# Side-chain replacements in a minibinder against a Perkinsus olseni protein

The target is the ubiquitin-like protease family profile domain-containing protein of Perkinsus olseni, possibly a single domain of it.

Target sequence: MAHKLWVQVGDRGATNYDRRSLTTEGGAVNVGIIDLWMFLLYRRFSESMEEPQETAMATWVFRNGTSRQFATATSTLSTVLQPLNNGAGHFVGAIRHQGQLFYVDSLNLPINETVRRSLNELFGPNRMYIRLGVQRQGADGNLCGLHVLAHMTELMLSESTPSQVAATNFDEGMMREHVFRCLRDHEARRFPKLDIDSRLVLPEHFPNSVEVV

Starting binder sequence: QRLNLKELKAQMKEIMKSINEEEMEQLIKEMENALPYFPPEDKKVIKELIEMVKKKLEERRKR

Co-folded model of the target and the binder:
Amino acid sequence: MAHKLWVQVGDRGATNYDRRSLTTEGGAVNVGIIDLWMFLLYRRFSESMEEPQETAMATWVFRNGTSRQFATATSTLSTVLQPLNNGAGHFVGAIRHQGQLFYVDSLNLPINETVRRSLNELFGPNRMYIRLGVQRQGADGNLCGLHVLAHMTELMLSESTPSQVAATNFDEGMMREHVFRCLRDHEARRFPKLDIDSRLVLPEHFPNSVEVV
Amino acid sequence: QRLNLKELKAQMKEIMKSINEEEMEQLIKEMENALPYFPPEDKKVIKELIEMVKKKLEERRKR
């Protein structure tokens, strides 16, 4: 039952095992969910553009060695989106946007050796990253993968700058259902945001910082 | 929460031991392009880092 397909879009899909990582309260979404979402985002972005964009989206969470061809093929592109895993189950995002390098981490953890190696393979060593001051994820949700998807989707499907994306207050309580519906509908859509009229307390955001990696 | 100048200077000094002039020029450009993302007090920190790398680059270009 767990290995049966839940959703299939062309030659890409998610299993019932992947679905359970999304629908289990407090669970972390797995790479199967993230990969399928990035494929749908890529497809929607590509289908909506009439002119070539200097943009590539990784449709797989970064894997050493298997991503080297992607890094080479995208080396001159002004925009690159890449979900990463830190080797300990935490998801983060690497972004090149208009030639500038950004890093998104909803926990703002130190960059570990696994992430450092991935970033160096992807973009080369000794580069300046702006750590975007994104929303701090809630303490008990295991929402890091969903935050990565929210930021990357907002950047690509809105006219928002990286600063505006980082300043966005996403509705964490709606993230899982949003992704569930979008995958069933075969369409990556912008993540729901907190309604200013219904908010009593705004989420905290990290400050922007810099790091040479 | 503010950028930590002492930590960033130490990191930059270590990196400059192993990078070439082209990489130094790239870091300077990247730091300059980062300035709009920071408030004035953090811009001051980044500007100090820029000057440190520029000074090192000029030292290497003598002759």

All structures and effects here come from computed predictions, and none was measured.

1. Is L8N+E23F predicted to be good or bad for binding, compared with the reference (the best design so far, initially the starting binder)? Very bad. Binder Leu8, in helix 1, rests against target Val210, which the polar Asn8 only grazes. In helix 2, Phe23 stays at the fringe much as Glu23 does, and binder Leu27 loses target Arg127. Weaker hydrophobic packing at Val210 is a plausible cause, though neither replacement is tested alone.

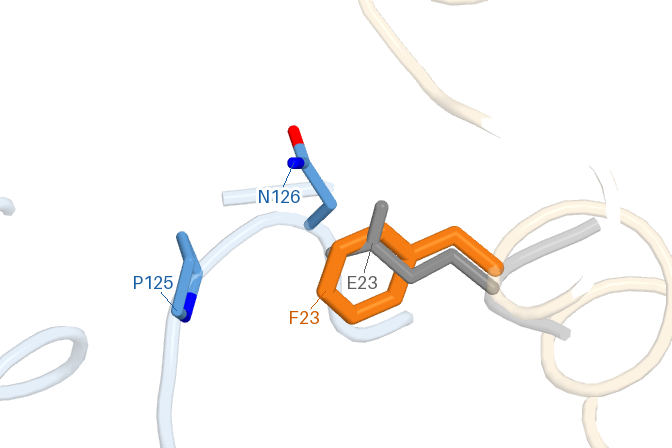
E23F near target Pro125 and Asn126, with the old side chain gray, the new one orange and target residues blue. The close-ups each come from a single predicted structure, whose polar contacts are dashed; the discussion ignores those that don't recur across predictions.

2. Does the I15W+L27N+E30V mutant lose or gain predicted affinity relative to the reference? It loses a great deal. Binder Ile15 and Leu27 both meet target Val212, and Leu27 also lies against target Arg127 and Met128. Binder Glu30 forms a salt bridge with Arg127 and a hydrogen bond to the Met128 backbone, neither of which a valine side chain can supply. The mutant cannot be placed reliably, so its contacts are unknown.

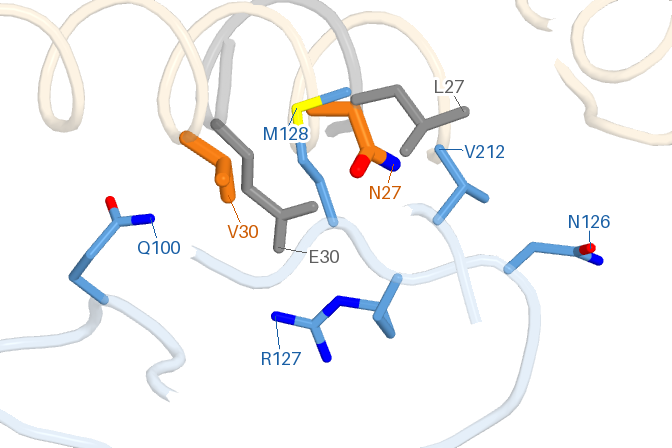
L27N+E30V with target Gln100, Asn126, Arg127, Met128 and Val212.

3. Is the computed effect of Q1F+L3T+Y37R on affinity positive, negative or null? Strongly negative. In the binder's opening loop, Gln1 meets target Pro207, and Leu3 meets target Ser209 and Val210. Binder Tyr37, in helix 2, covers target Phe102 and Ile130. No dependable complex emerges, perhaps because the smaller threonine and charged arginine suit these largely nonpolar partners poorly.

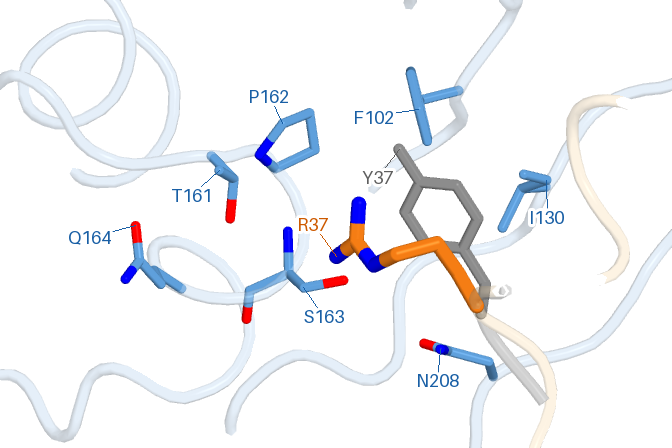
Y37R, overlaid on the reference pose, near target Phe102, Ile130 and Asn208.

4. In modelled binding, is E30Y+M31L an improvement or a regression over the reference? A large regression. Binder Glu30 and Met31, neighbours in helix 2, both touch target Met128. Tyrosine lacks the charge that pairs with target Arg127, while leucine branches where methionine is slender and flexible. Either change could explain why the mutant finds no convincing position.

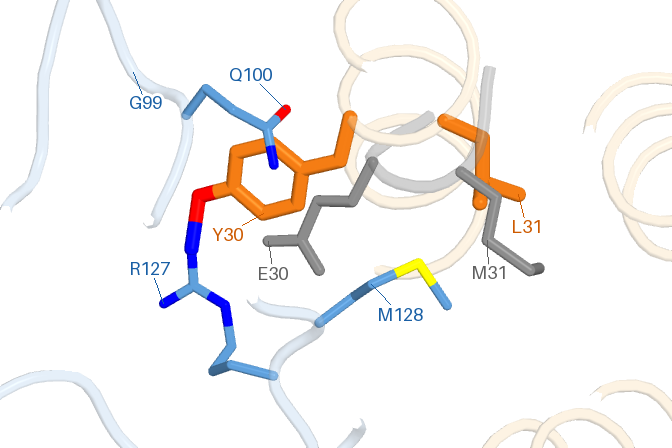
E30Y+M31L beside target Gln100, Arg127 and Met128.

5. Good or bad for predicted binding: E23Q+A34S? Neither, and the reference stays. Binder position 23 gives up only a faint contact with target Asn126. In helix 2, Ser34 sits against target Ile130 as Ala34 does, suggesting that another small side chain fits here. Binder Leu27 loses target Met128 at no evident net cost.

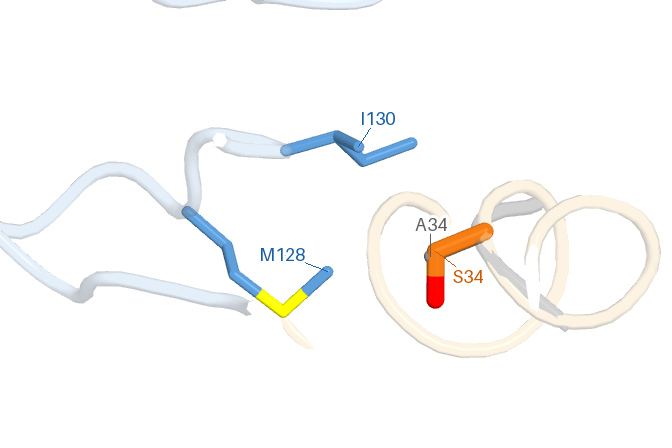
A34S with target Met128 and Ile130.

6. Is M12F+A34G+I46S expected to lose or gain affinity? To lose it heavily. Binder Met12 in helix 1 and Ile46 in helix 3 only skim target Val212 and Val210, respectively, while glycine removes the Ala34 methyl group beside target Ile130. The mutant's placement is uncertain. Glycine may loosen helix 2, and the other replacements may disturb the binder's own core.

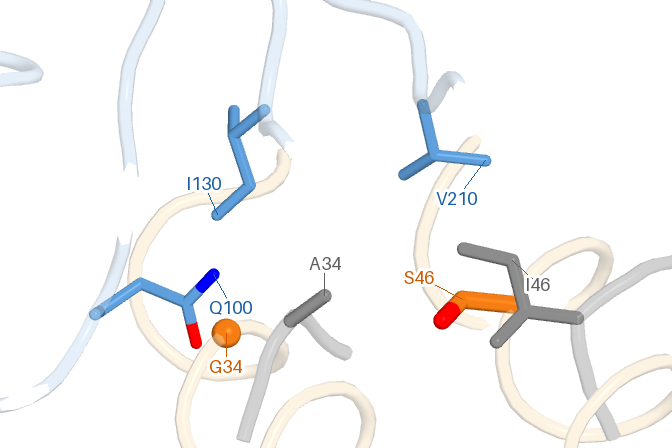
A34G+I46S with target Gln100, Ile130 and Val210.

7. Does M12L+D42N have a positive, negative or null effect on predicted affinity? Negative. Binder Leu12, like Met12, just brushes target Val212, and position 42 in helix 3 has no lasting target contact before or after. These contacts do not explain the decline. Binder Leu27 does lose target Met128 and Val212, which hints at an indirect shift in packing.

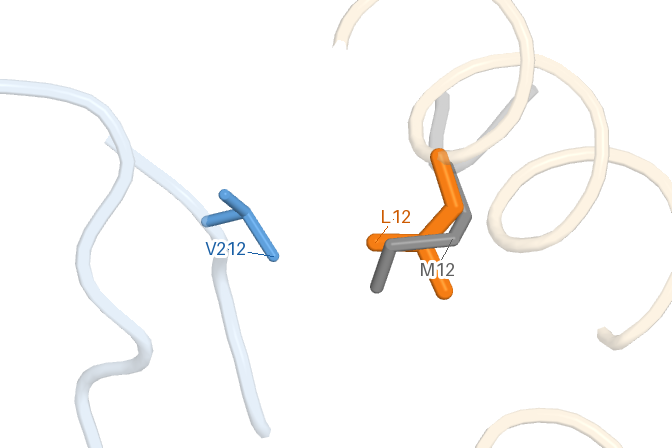
M12L near target Val212.

8. Is the E30V+M31F mutant a predicted improvement or regression in binding? A severe regression. Valine removes the binder carboxylate that pairs with target Arg127, and phenylalanine puts a rigid ring where Met31 lies against target Met128. No trustworthy arrangement results. Loss of the acid is shared with mutants 2 and 4, making it a likely contributor, although other replacements accompany it each time.

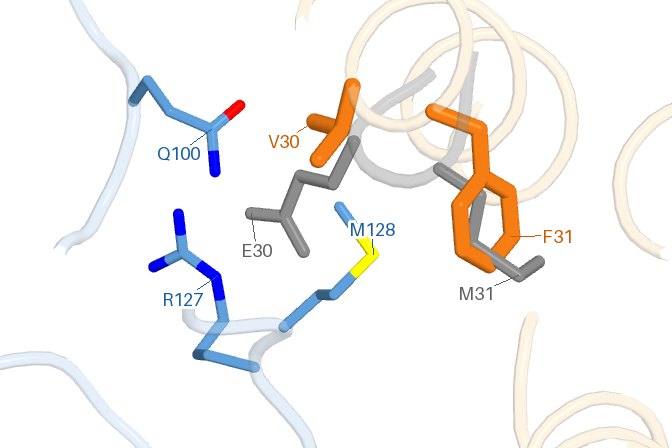
E30V+M31F beside target Gln100, Arg127 and Met128.

9. Should L3A+L8Q be good or bad for binding, as modelled? Very bad. Binder Leu3 and Leu8 converge on target Val210. The short Ala3 no longer holds that valine or target Ser209, and the polar Gln8 hardly reaches Val210. Together with mutant 1, this suggests that the valine needs substantial hydrophobic cover.

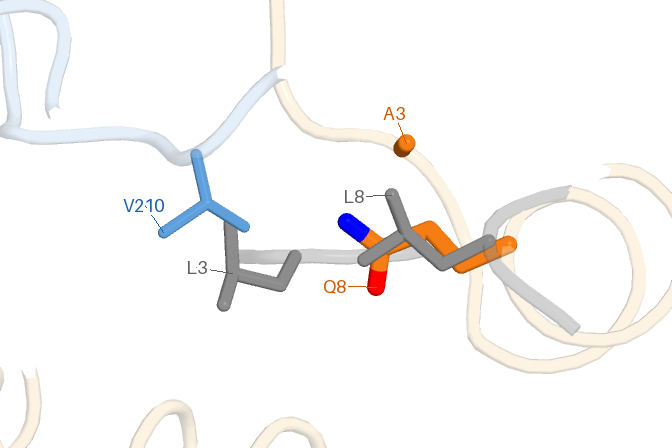
L3A+L8Q near target Val210, with the old binder overlaid on the new pose.

10. Relative to the reference, does I19F+Y37F lose or gain computed affinity? It loses affinity. Binder Phe19, in a loop, retains the contact with target Asn126. Phe37 keeps target Phe102 and Ile130, along with the backbone hydrogen bond to target Asn208, which needs no tyrosine hydroxyl. The cost may lie elsewhere: binder Leu3 loses target Val210, and binder Leu27 loses target Arg127 and Val212.

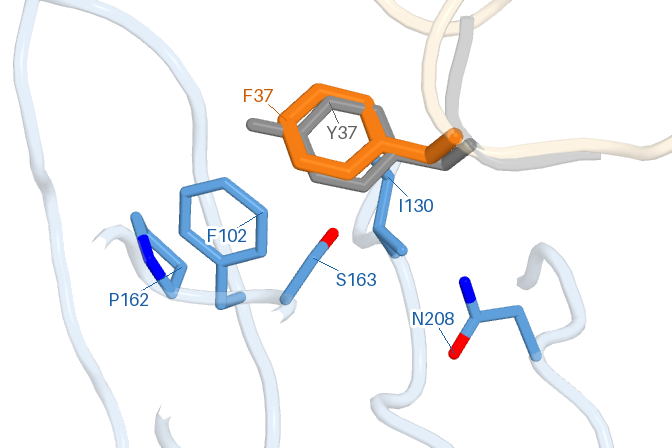
Y37F among target Phe102, Ile130, Pro162, Ser163 and Asn208.

11. Is the predicted effect of Q1W+I15F+E30W on affinity positive, negative or null? Sharply negative. Large aromatic groups replace the binder side chains facing target Pro207, Val212 and Arg127, respectively, and the complex can no longer be modelled with confidence. Crowding may contribute, as may the loss of the salt bridge at binder position 30.

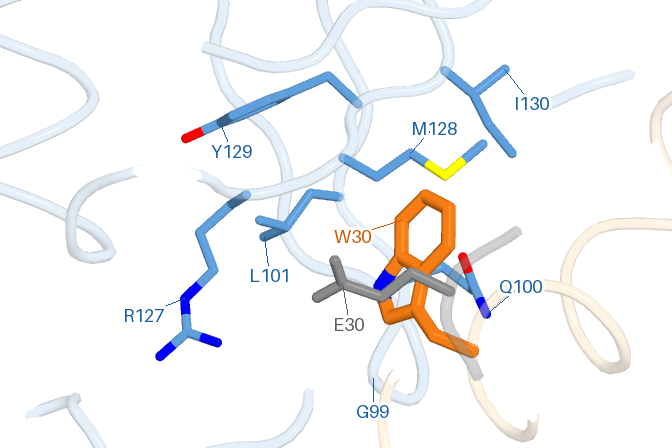
E30W with target residues including Gln100, Arg127, Met128 and Ile130.

12. For expected binding, is L3M+Q26D an improvement or a regression? A large regression. Binder Met3 keeps target Ser209 and Val210, and binder Ile46 now settles against Val210 too. In helix 2, however, the shorter Asp26 loses the contact Gln26 makes with target Arg127, despite its complementary charge, and binder Leu27 also leaves that arginine. Poorer packing there may matter, but methionine's share is unresolved.

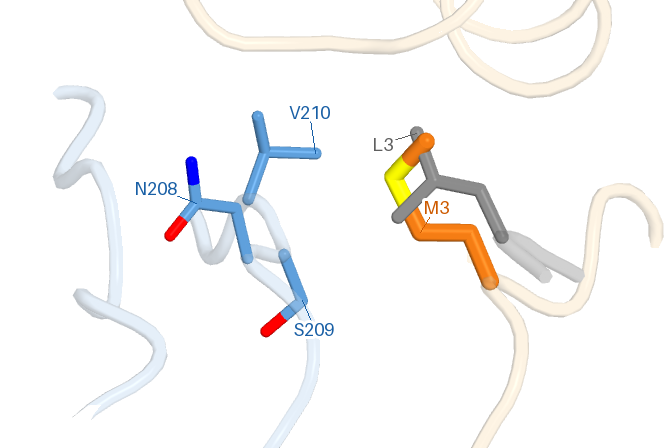
L3M beside target Asn208, Ser209 and Val210.

13. Good or bad for computed binding: L8A+L27I+Y37G? Very bad. Alanine shortens the binder side chain at target Val210, and glycine removes the ring covering target Phe102 and Ile130. Isoleucine moves the branch point of binder Leu27, which spans target Arg127, Met128 and Val212. Lost hydrophobic surface is a reasonable explanation, though there is no reliable bound structure to check.

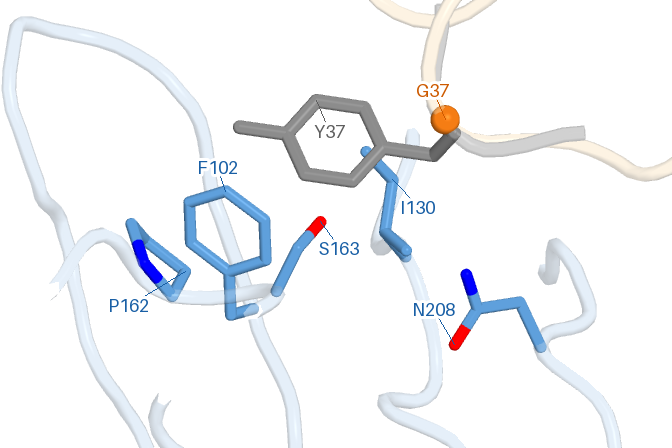
Y37G, overlaid on the reference pose, near target Phe102, Ile130 and Asn208.

14. Does the S18K+I19V+I46L mutant lose or gain predicted affinity? It gains, and all three replacements enter the reference. Binder Leu46 nestles against target Val210, which Ile46 only skims. Val19 preserves the contact with target Asn126, and Lys18 in helix 1 newly brushes that residue, while binder Leu27 loses target Met128. Leucine's shape may cover Val210 better, but its contribution is not isolated.

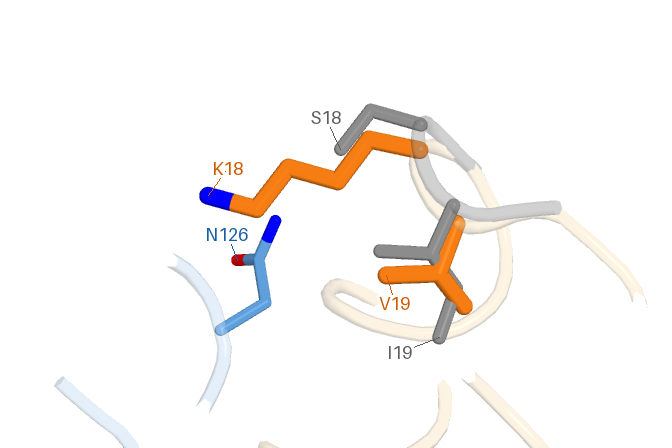
S18K+I19V near target Asn126.

15. Is the modelled effect of M31K+L46M on affinity positive, negative or null? Strongly negative. Binder Met31 and Leu46 make nonpolar contacts with target Met128 and Val210, respectively. Lysine brings a charge to the first site, and methionine a more flexible chain to the second. Burying that charge could be costly, although the mutant's position is too uncertain to tell.

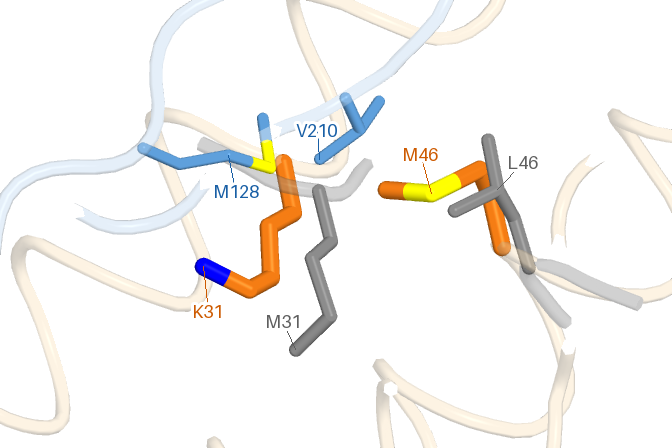
M31K+L46M with target Met128 and Val210.

16. In predicted binding, is N33T+Y37R+L46F an improvement or a regression over the reference? A major regression. Binder Asn33, in helix 2, is marginal at target Gln100, whereas Tyr37 lies against target Phe102, Ile130 and Ser163. As in mutant 3, arginine at this position accompanies the loss of a credible complex. Binder Phe46 may also be too bulky beside target Val210.

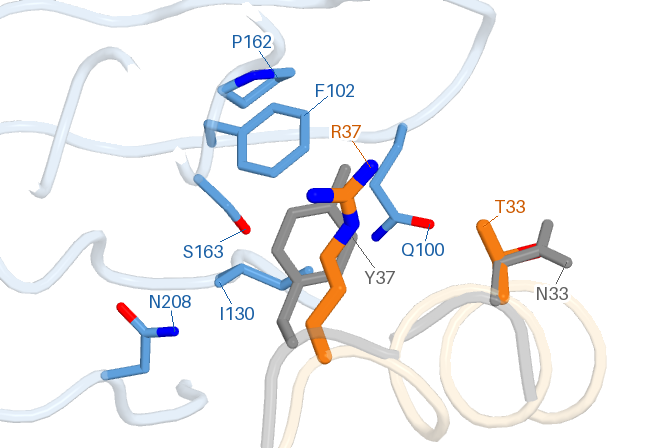
N33T+Y37R, overlaid on the reference pose, near target Gln100, Phe102, Ile130 and Ser163.

17. Is E30D+G-for-Asn at position 33, written E30D+N33G, predicted to be good or bad for binding? Good, and both replacements join the reference. Binder Asp30 keeps the salt bridge to target Arg127, the packing against target Met128 and the hydrogen bond to its backbone. Its own backbone now bonds to target Gln100, which Gly33 only grazes, and binder Glu23 gains a hydrogen bond to target Asn126. The smaller side chains may together let helix 2 seat more favorably.

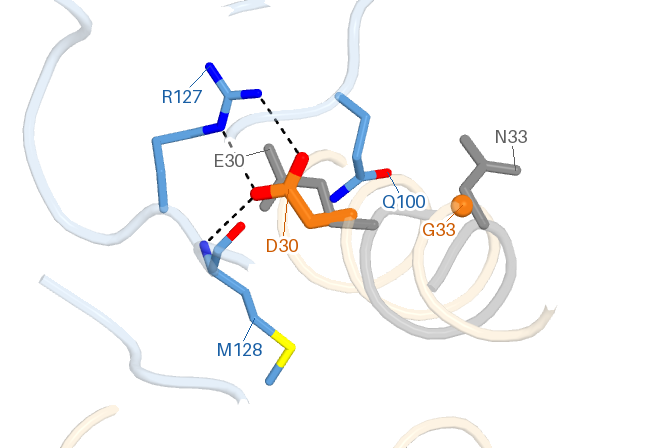
E30D+N33G beside target Gln100, Arg127 and Met128.

18. Is L3T+Q26D+G33T expected to lose or gain affinity against the reference? To lose a great deal. Binder Thr3 gives up target Ser209 and Val210 for a glancing contact with Asn208, while Asp26 this time stays against target Arg127. Binder Thr33 and the Ala34 backbone gain hydrogen bonds to target Gln100 as Asp30 loses its own, and binder Gln1 picks up target Pro207. These gains apparently fail to offset the losses, of which the Leu3 packing is a likely major one.

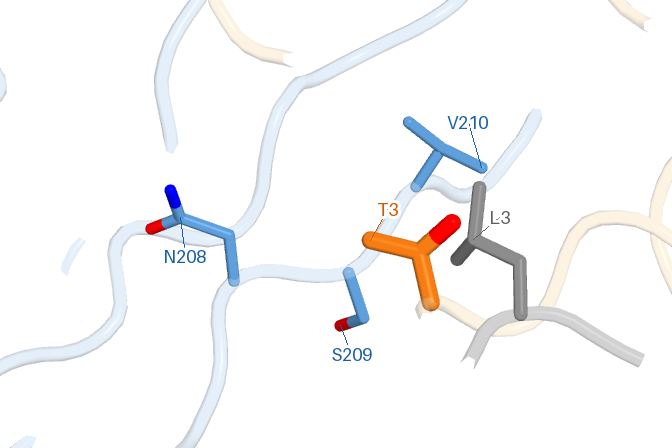
L3T beside target Asn208, Ser209 and Val210.

The best design overall is mutant 17, which carries S18K+I19V+E30D+N33G+I46L and is predicted to bind far better than the starting binder, with a confidently modelled interface.

Final sequence: QRLNLKELKAQMKEIMKKVNEEEMEQLIKDMEGALPYFPPEDKKVLKELIEMVKKKLEERRKR

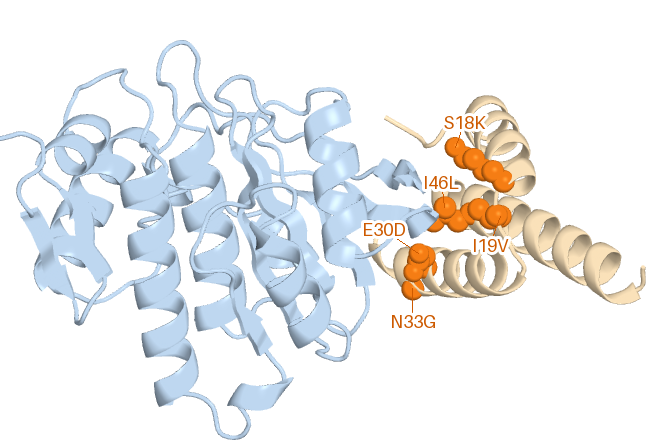
The final complex, with the target pale blue, the binder pale orange and side chains that differ from the start as orange spheres.

Because every mutant combines replacements, preferences at single positions are inferences. The predictions favor aliphatic cover for the target strand bearing Val210 and Val212: binder leucines 3, 8 and 46, with Phe38, surround the first, and binder Ile15 and Leu27 meet the second. They also favor binder Tyr37 over target Phe102 and Ile130, a small residue at binder position 34, and binder Met31 against target Met128.

At target Arg127, the predictions favor an acid at binder position 30, best as Asp30 paired with Gly33, with Gln26 alongside. Binder Val19 and Glu23 engage the neighbouring target Asn126.

They disfavor removing that acid, shrinking binder Leu3 or Leu8 or making them polar, putting a positive charge at binder position 31 or 37, and adding aromatic bulk at binder positions 15, 30, 31 or 46. Even conservative replacements that keep their own contacts can coincide with lost packing elsewhere and weaker predicted binding.